The starting design was a 124-residue nanobody directed at a rubredoxin from Betaproteobacteria.

Target sequence: MSDPGKKTLGAAGSETRSEGGGIGSGTDHGILGGAGPKMECGVCWQVYDPELGDEVWQIPPGTPFAALPPHWSCPHCSAQQERFLVLTE

Starting nanobody: QVQLVESGGGLVQAGDSLTLSCAASGRTFGILAMGWFRQHPGKEREFVASIRVSDGDTYYADSVKGRFTISRDDVKNMVYLQMNSLKPEDTAVYYCAARDLVLIGGIPQVKHYWGQGTQVTVSS

In silico complex, binder last:
Amino acid sequence: MSDPGKKTLGAAGSETRSEGGGIGSGTDHGILGGAGPKMECGVCWQVYDPELGDEVWQIPPGTPFAALPPHWSCPHCSAQQERFLVLTE
Amino acid sequence: QVQLVESGGGLVQAGDSLTLSCAASGRTFGILAMGWFRQHPGKEREFVASIRVSDGDTYYADSVKGRFTISRDDVKNMVYLQMNSLKPEDTAVYYCAARDLVLIGGIPQVKHYWGQGTQVTVSS
Repeated sequence: MSDPGKKTLGAAGSETRSEGGGIGSGTDHGILGGAGPKMECGVCWQVYDPELGDEVWQIPPGTPFAALPPHWSCPHCSAQQERFLVLTE
Repeated sequence: QVQLVESGGGLVQAGDSLTLSCAASGRTFGILAMGWFRQHPGKEREFVASIRVSDGDTYYADSVKGRFTISRDDVKNMVYLQMNSLKPEDTAVYYCAARDLVLIGGIPQVKHYWGQGTQVTVSS
């Protein structure tokens, strides 16, 4: 279900992805879903979810916000990365 | 901590206008922005509009641009959504949201607060 319609809902704050390291796996990149917090555009509230990546910029799932290309900007409003806020919950 | 109470929803006919209101109360210092989201039957919530507290800057989803207007009363921590030229496609539960600044371990992060929602139904 890679439905673009999932783009905005903070569905009751319940779906914080688990950040547990894979026990003994050693692969912090990829399988774990522990790619760091969701980040929210300070202008348009669009959420960058590291678990999902970003289809517009072809950022693969599992990419932490800090690992985004330096020129990446909000796919919806073009706000610069400095405008993004760490989203708790 | 922060309570949001929506009002103004109801049943209207296509082409009508409706104004939603949202009152923020409680510990409202630190609110950075307020906005509206909506949830259509069987779908996820989607962004509608927001207004930044520091300067009043607004942003709208494309589907409502030109028809909806968000505004805020700076003194009362009230936000309004004026909805004009309503269509059956605007039928949804509308939620007020606030972006609050919180400190976790001294580190600033944002948290959303949500109202309970108000139903808007637009009949043809």

Every structure here was predicted, and every reported effect rests on a computed assessment of the interface rather than a measurement. Numbering runs sequentially along each chain, without an antibody scheme.

The nanobody sat around the target's Trp45, enclosing it with Ala33, Phe37, Phe47, Ser50, Ala97, Arg99 and His112. Arg99 and His112 also engaged the target's Glu40, while Tyr59 lay against its Cys44 and Cys77. Farther along CDR3, Val110 made backbone hydrogen bonds to the target's Val86 and Thr88. Each edit was made on the best design so far, the template.

## Trial 1: H112D

H112D, in CDR3, was predicted to diminish binding, and the template stayed. His112 had hydrogen-bonded to the target's Glu40 and rested on Trp45. The variant could not be placed reliably. Putting one acid beside another may have been costly in this particular template.

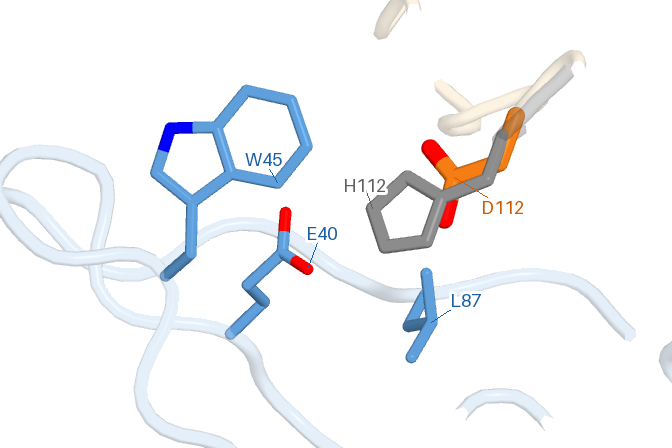
H112D overlaid on the earlier pose near Glu40, Trp45 and Leu87, with the old side chain gray, the new one orange and target residues blue. The close-ups each come from a single predicted structure, whose polar contacts are dashed; the text goes by what most predictions agree on, which may be fewer bonds.

## Trial 2: L103I

L103I scored above the template and was carried forward. Neither residue at this CDR3 position touched the target consistently, so contacts did not explain the gain. Isoleucine branches closer to the backbone and may have influenced the loop's shape.

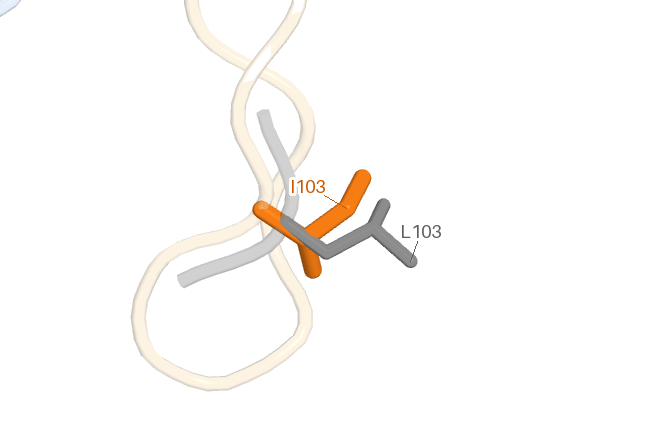
L103I, with no target residue near enough to draw.

## Trial 3: R99K

R99K, in CDR3, was predicted to be damaging and was dropped. Lysine preserved the salt bridge to the target's Glu40, the hydrogen bond to the Cys41 backbone and the contact with Trp45, but no longer reached Gly42 or Leu85. Elsewhere, the binder's Phe47, Tyr59 and Lys111 lost their contacts with Cys44, Cys77 and Thr88, respectively. Charge alone seemed insufficient: arginine's broad, flat tip can donate hydrogen bonds in several directions while also packing.

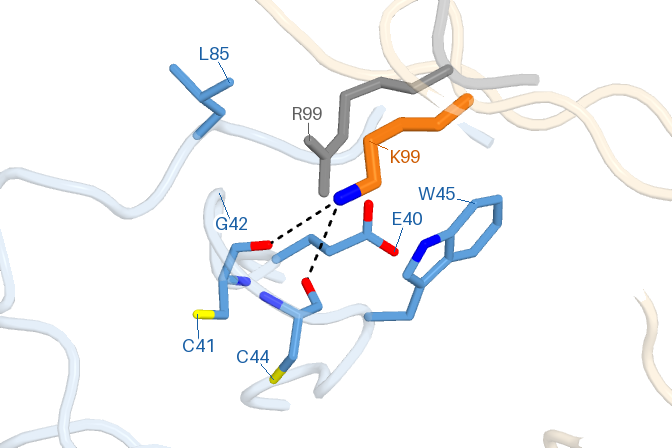
R99K with target Glu40, Cys41, Gly42, Cys44, Trp45 and Leu85.

## Trial 4: Y59Q

With Y59Q, in CDR2, the design scored far below the template, which was retained. Tyr59 had covered the target's Val43, Cys44 and Cys77, and no dependable pose emerged with glutamine. A flexible amide was probably a poor substitute for an aromatic ring on this largely nonpolar patch.

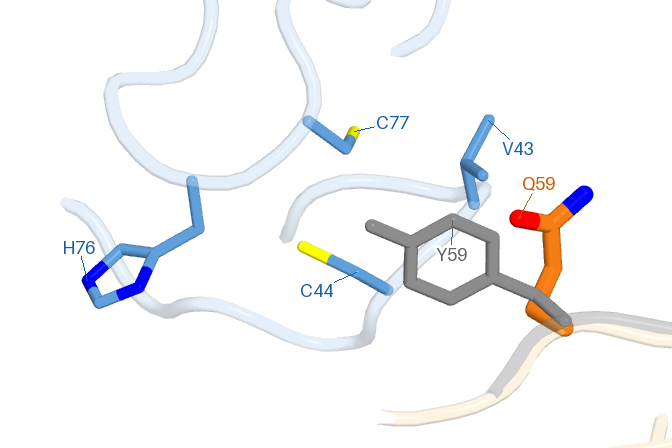
Y59Q overlaid on the earlier pose near target Val43, Cys44, His76 and Cys77.

## Trial 5: Q109E

The CDR3 edit Q109E was predicted to diminish binding and was set aside. Gln109 had lain against the target's Val86 and Thr88, whereas the variant's placement was uncertain. Glutamate has nearly the same shape, so the likely problem was a negative charge that neither neighbour could balance.

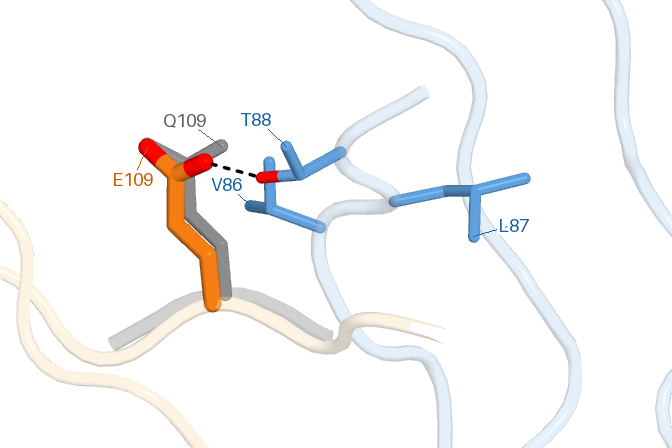
Q109E with target Val86, Leu87 and Thr88.

## Trial 6: A97W

A97W, at the base of CDR3, was predicted to be severely damaging, leaving the template in place. Alanine's methyl group had sat directly against the target's Trp45. The variant found no convincing pose, plausibly because the added indole filled space that Trp45 needed.

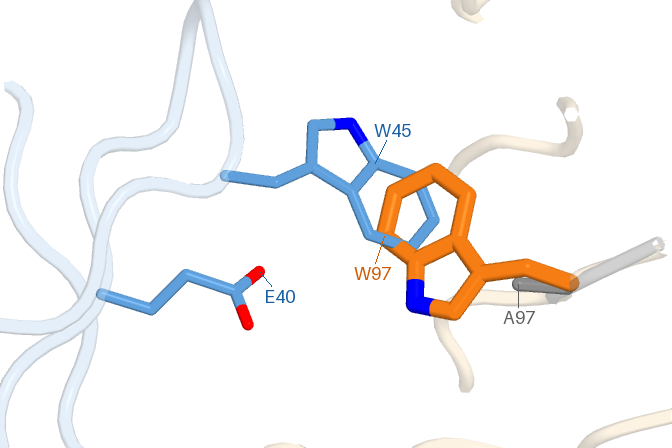
A97W overlaid on the earlier pose near target Glu40 and Trp45.

## Trial 7: S50T

S50T scored below the template and was not kept. Ser50, in CDR2, also bordered the target's Trp45, and threonine left the docking unresolved. Since the hydroxyl remained, the extra methyl may have crowded the ring or turned that hydroxyl unfavorably.

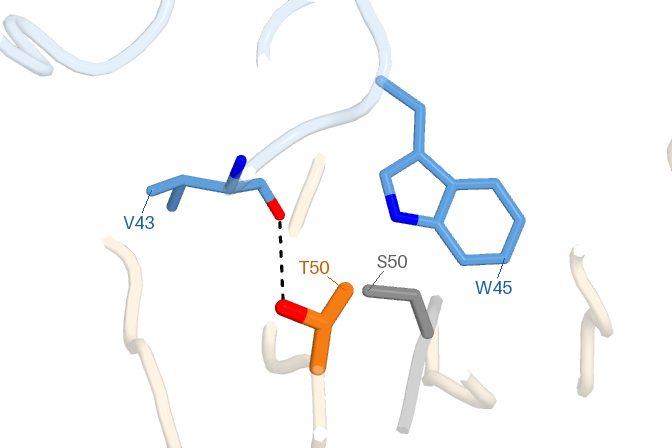
S50T with target Val43 and Trp45.

## Trial 8: A33K

For A33K, in CDR1, predicted binding was greatly diminished, and the edit was discarded. Ala33 only grazed the target's Trp45 in the template. Lysine yielded no trustworthy complex, suggesting that the rim of this pocket could not accommodate a long, charged side chain.

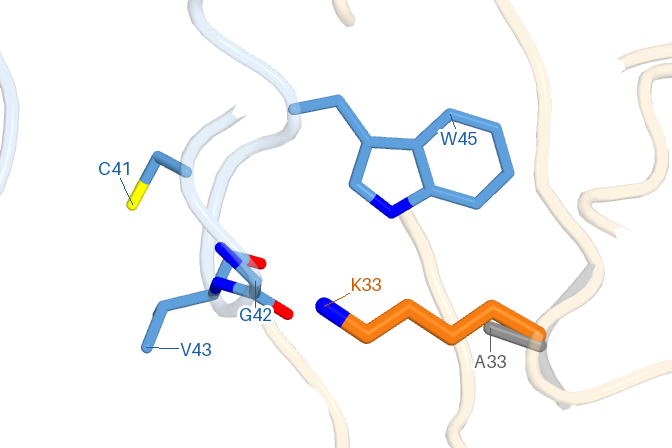
A33K overlaid on the earlier pose near target Cys41, Gly42, Val43 and Trp45.

## Trial 9: V102G

V102G scored far below the template and went no further. Val102, in CDR3, had merely brushed the target's Thr88, yet the glycine variant had no well-defined pose. So light a contact hardly explained the loss. Glycine may instead have loosened the loop or removed packing within the nanobody.

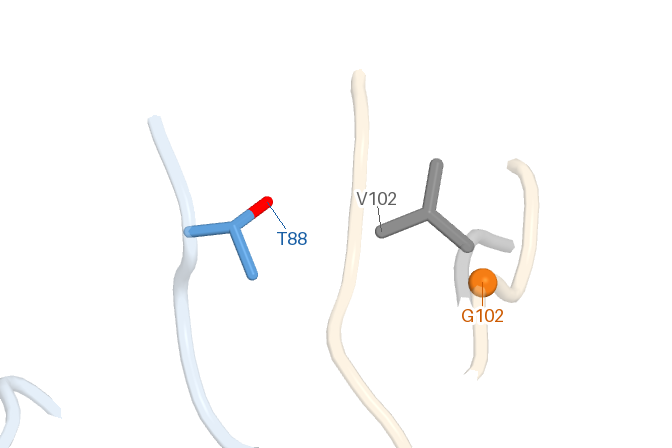
V102G with target Thr88.

## Trial 10: R99N

R99N was predicted to diminish binding sharply, so arginine stayed. The variant could not be docked with any certainty. Asparagine can form hydrogen bonds, but it is neutral and was probably too short to span the target's Glu40, Cys41, Gly42 and Leu85 as arginine had.

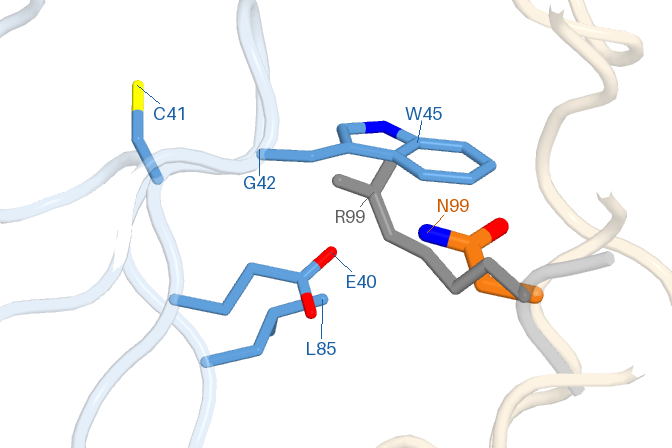
R99N with target Glu40, Cys41, Gly42, Trp45 and Leu85.

## Trial 11: R99P

R99P was predicted to be highly damaging, and the template was unchanged. No reliable arrangement was found. Proline offers neither a charge for the target's Glu40 nor donors for the Cys41 and Gly42 backbone, and its ring may also have distorted the start of CDR3.

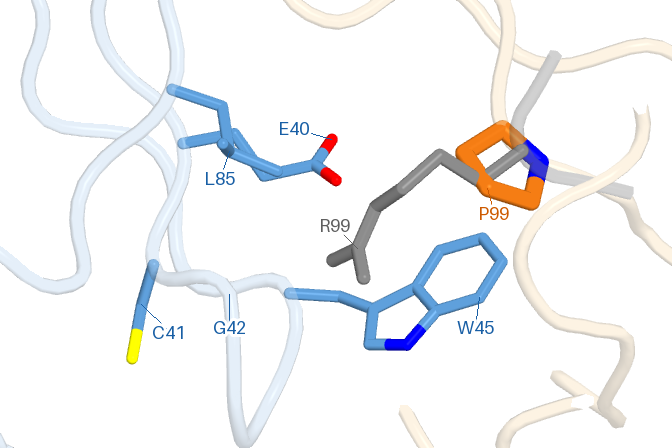
R99P overlaid on the earlier pose near target Glu40, Cys41, Gly42, Trp45 and Leu85.

## Trial 12: Q109S

Q109S was predicted to boost binding and joined L103I in the template. Serine touched the target's Val86 and Thr88 just as glutamine had, while the binder's Lys111 lost its contact with Thr88. No new interaction accounted for the gain. Taken with Q109E, the result suggested that a small, neutral side chain fitted more easily beside this target strand.

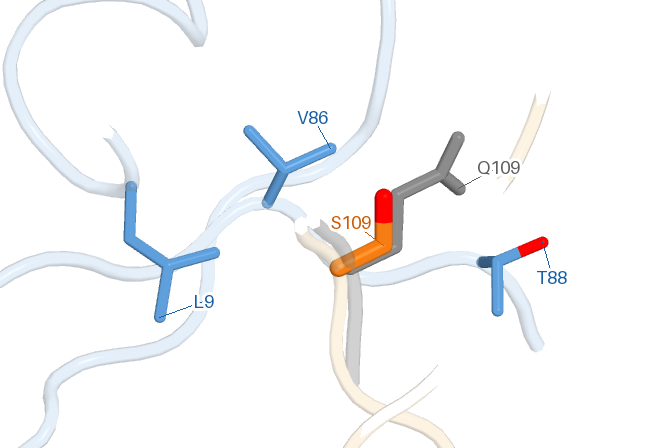
Q109S with target Leu9, Val86 and Thr88, the old binder overlaid on the new pose.

## Trial 13: H112D

H112D, now made alongside L103I and Q109S, was predicted to be advantageous and was adopted. His112 had hydrogen-bonded to the target's Glu40 and touched Trp45 and Leu87. The pose shifted, and aspartate kept the Trp45 contact while placing its negative charge near Glu40.

Those contacts did not explain an improvement, which may have come from the overall repositioning. The same edit had scored below the template in trial 1, so its effect evidently depended on the rest of CDR3.

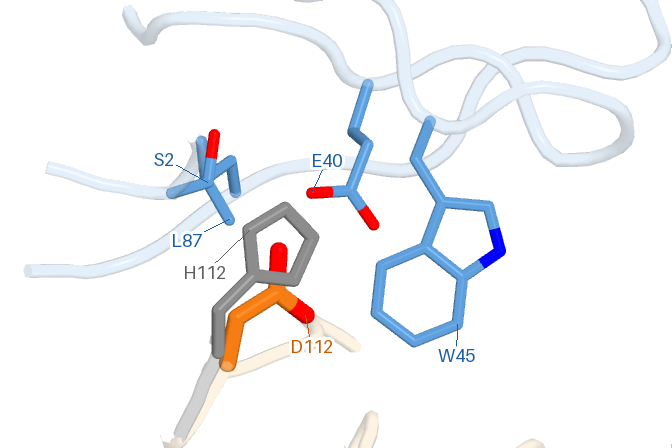
H112D with target Ser2, Glu40, Trp45 and Leu87, the old binder overlaid on the new pose.

## Trial 14: G35A

The G35A variant scored above the template and replaced it. Gly35, at the end of CDR1, had scarcely reached the target's Trp45. Alanine packed against the ring, and the pose shifted again. Its methyl group probably filled a small gap in the pocket, without the bulk introduced at positions 33 and 97.

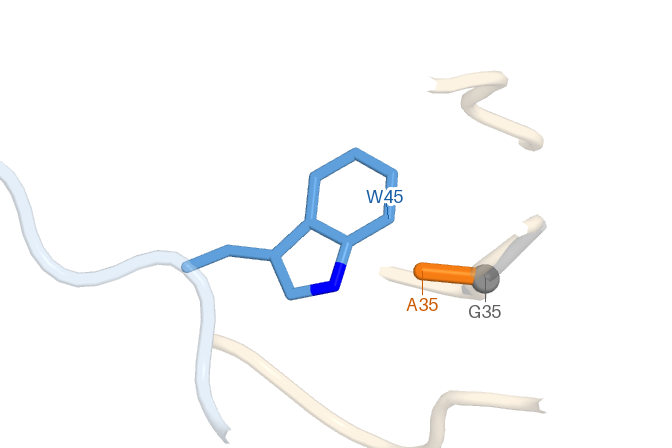
G35A with target Trp45, the old binder overlaid on the new pose.

## Trial 15: D112S

D112S was predicted to diminish binding greatly, and aspartate was retained. Serine removed the like-charge pairing with the target's Glu40, but the pose moved, and this residue left Trp45 and only skimmed Leu87. Both histidine and aspartate had reached Trp45 in their templates, so that packing may have mattered more than relieving the repulsion.

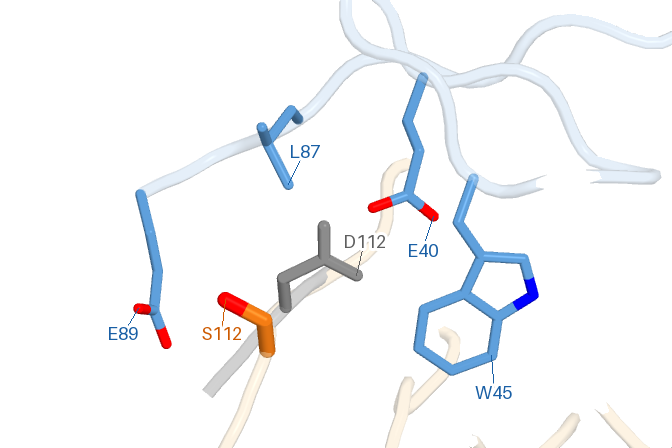
D112S with target Glu40, Trp45, Leu87 and Glu89.

## Trial 16: R99L

R99L scored far below the template and was rejected. Leucine still touched the target's Trp45, but gave up the Glu40 salt bridge, the backbone hydrogen bonds and the packing on Gly42 and Leu85. In the shifted pose, the binder's Phe47 and Ser50 also came away from Trp45. Arginine's polar contacts therefore appeared to help seat the whole pocket.

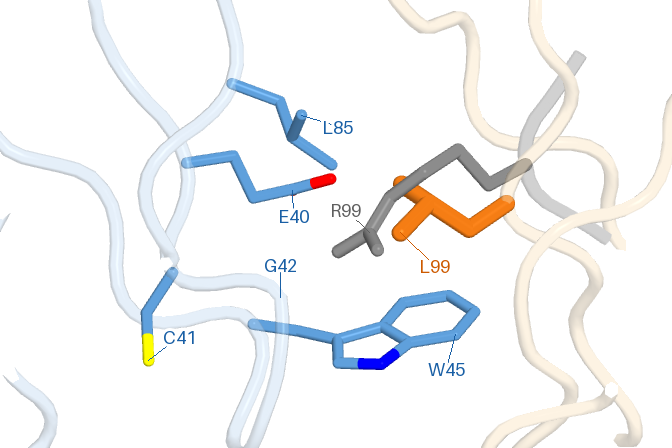
R99L with target Glu40, Cys41, Gly42, Trp45 and Leu85.

## The final design

The best design came from trial 14 and carried G35A, L103I, Q109S and H112D. It scored far above the start, with a confidently predicted interface.

Final nanobody: QVQLVESGGGLVQAGDSLTLSCAASGRTFGILAMAWFRQHPGKEREFVASIRVSDGDTYYADSVKGRFTISRDDVKNMVYLQMNSLKPEDTAVYYCAARDLVIIGGIPSVKDYWGQGTQVTVSS

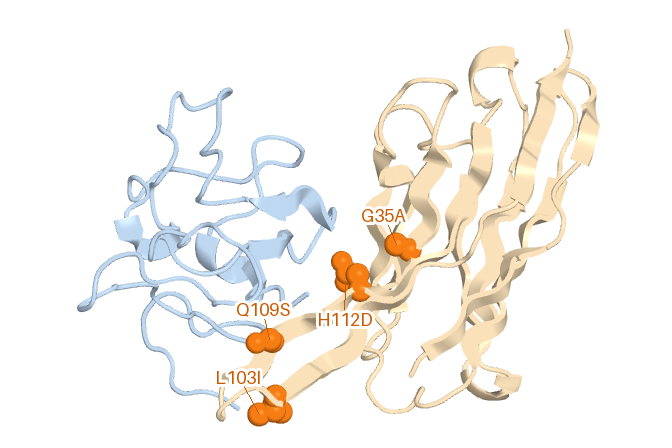
The final complex, with the target pale blue, the binder pale orange and side chains differing from the start as orange spheres.

## What this target wants

The predictions favored a snug pocket for the target's Trp45, built from the binder's Phe37 and Phe47 and small residues at 33, 35, 50 and 97. Alanine was preferred to glycine at 35, but the larger replacements at 33, 50 and 97 all scored below their templates. In the final model, Ser50 also hydrogen-bonded to the target's Val43 backbone.

Beside the pocket, the models favored Arg99, which paired with the target's Glu40 and bonded to the Cys41 and Gly42 backbone. No replacement matched it, even lysine. Tyrosine at 59 suited the target's Val43, Cys44 and Cys77 patch better than glutamine did.

In CDR3, the favored design retained Val110, bonded through its backbone to the target's Val86 and Thr88 and packed against Leu85 and Leu87. Position 109 did best with small, neutral serine, and 112 with a residue that reached Trp45, aspartate being favored only after L103I and Q109S. Val102 and Ile103 were preferred despite little or no target contact. Overall, the predictions argued against crowding Trp45, replacing Arg99 or Tyr59, and placing an acid at 109 or glycine at 102.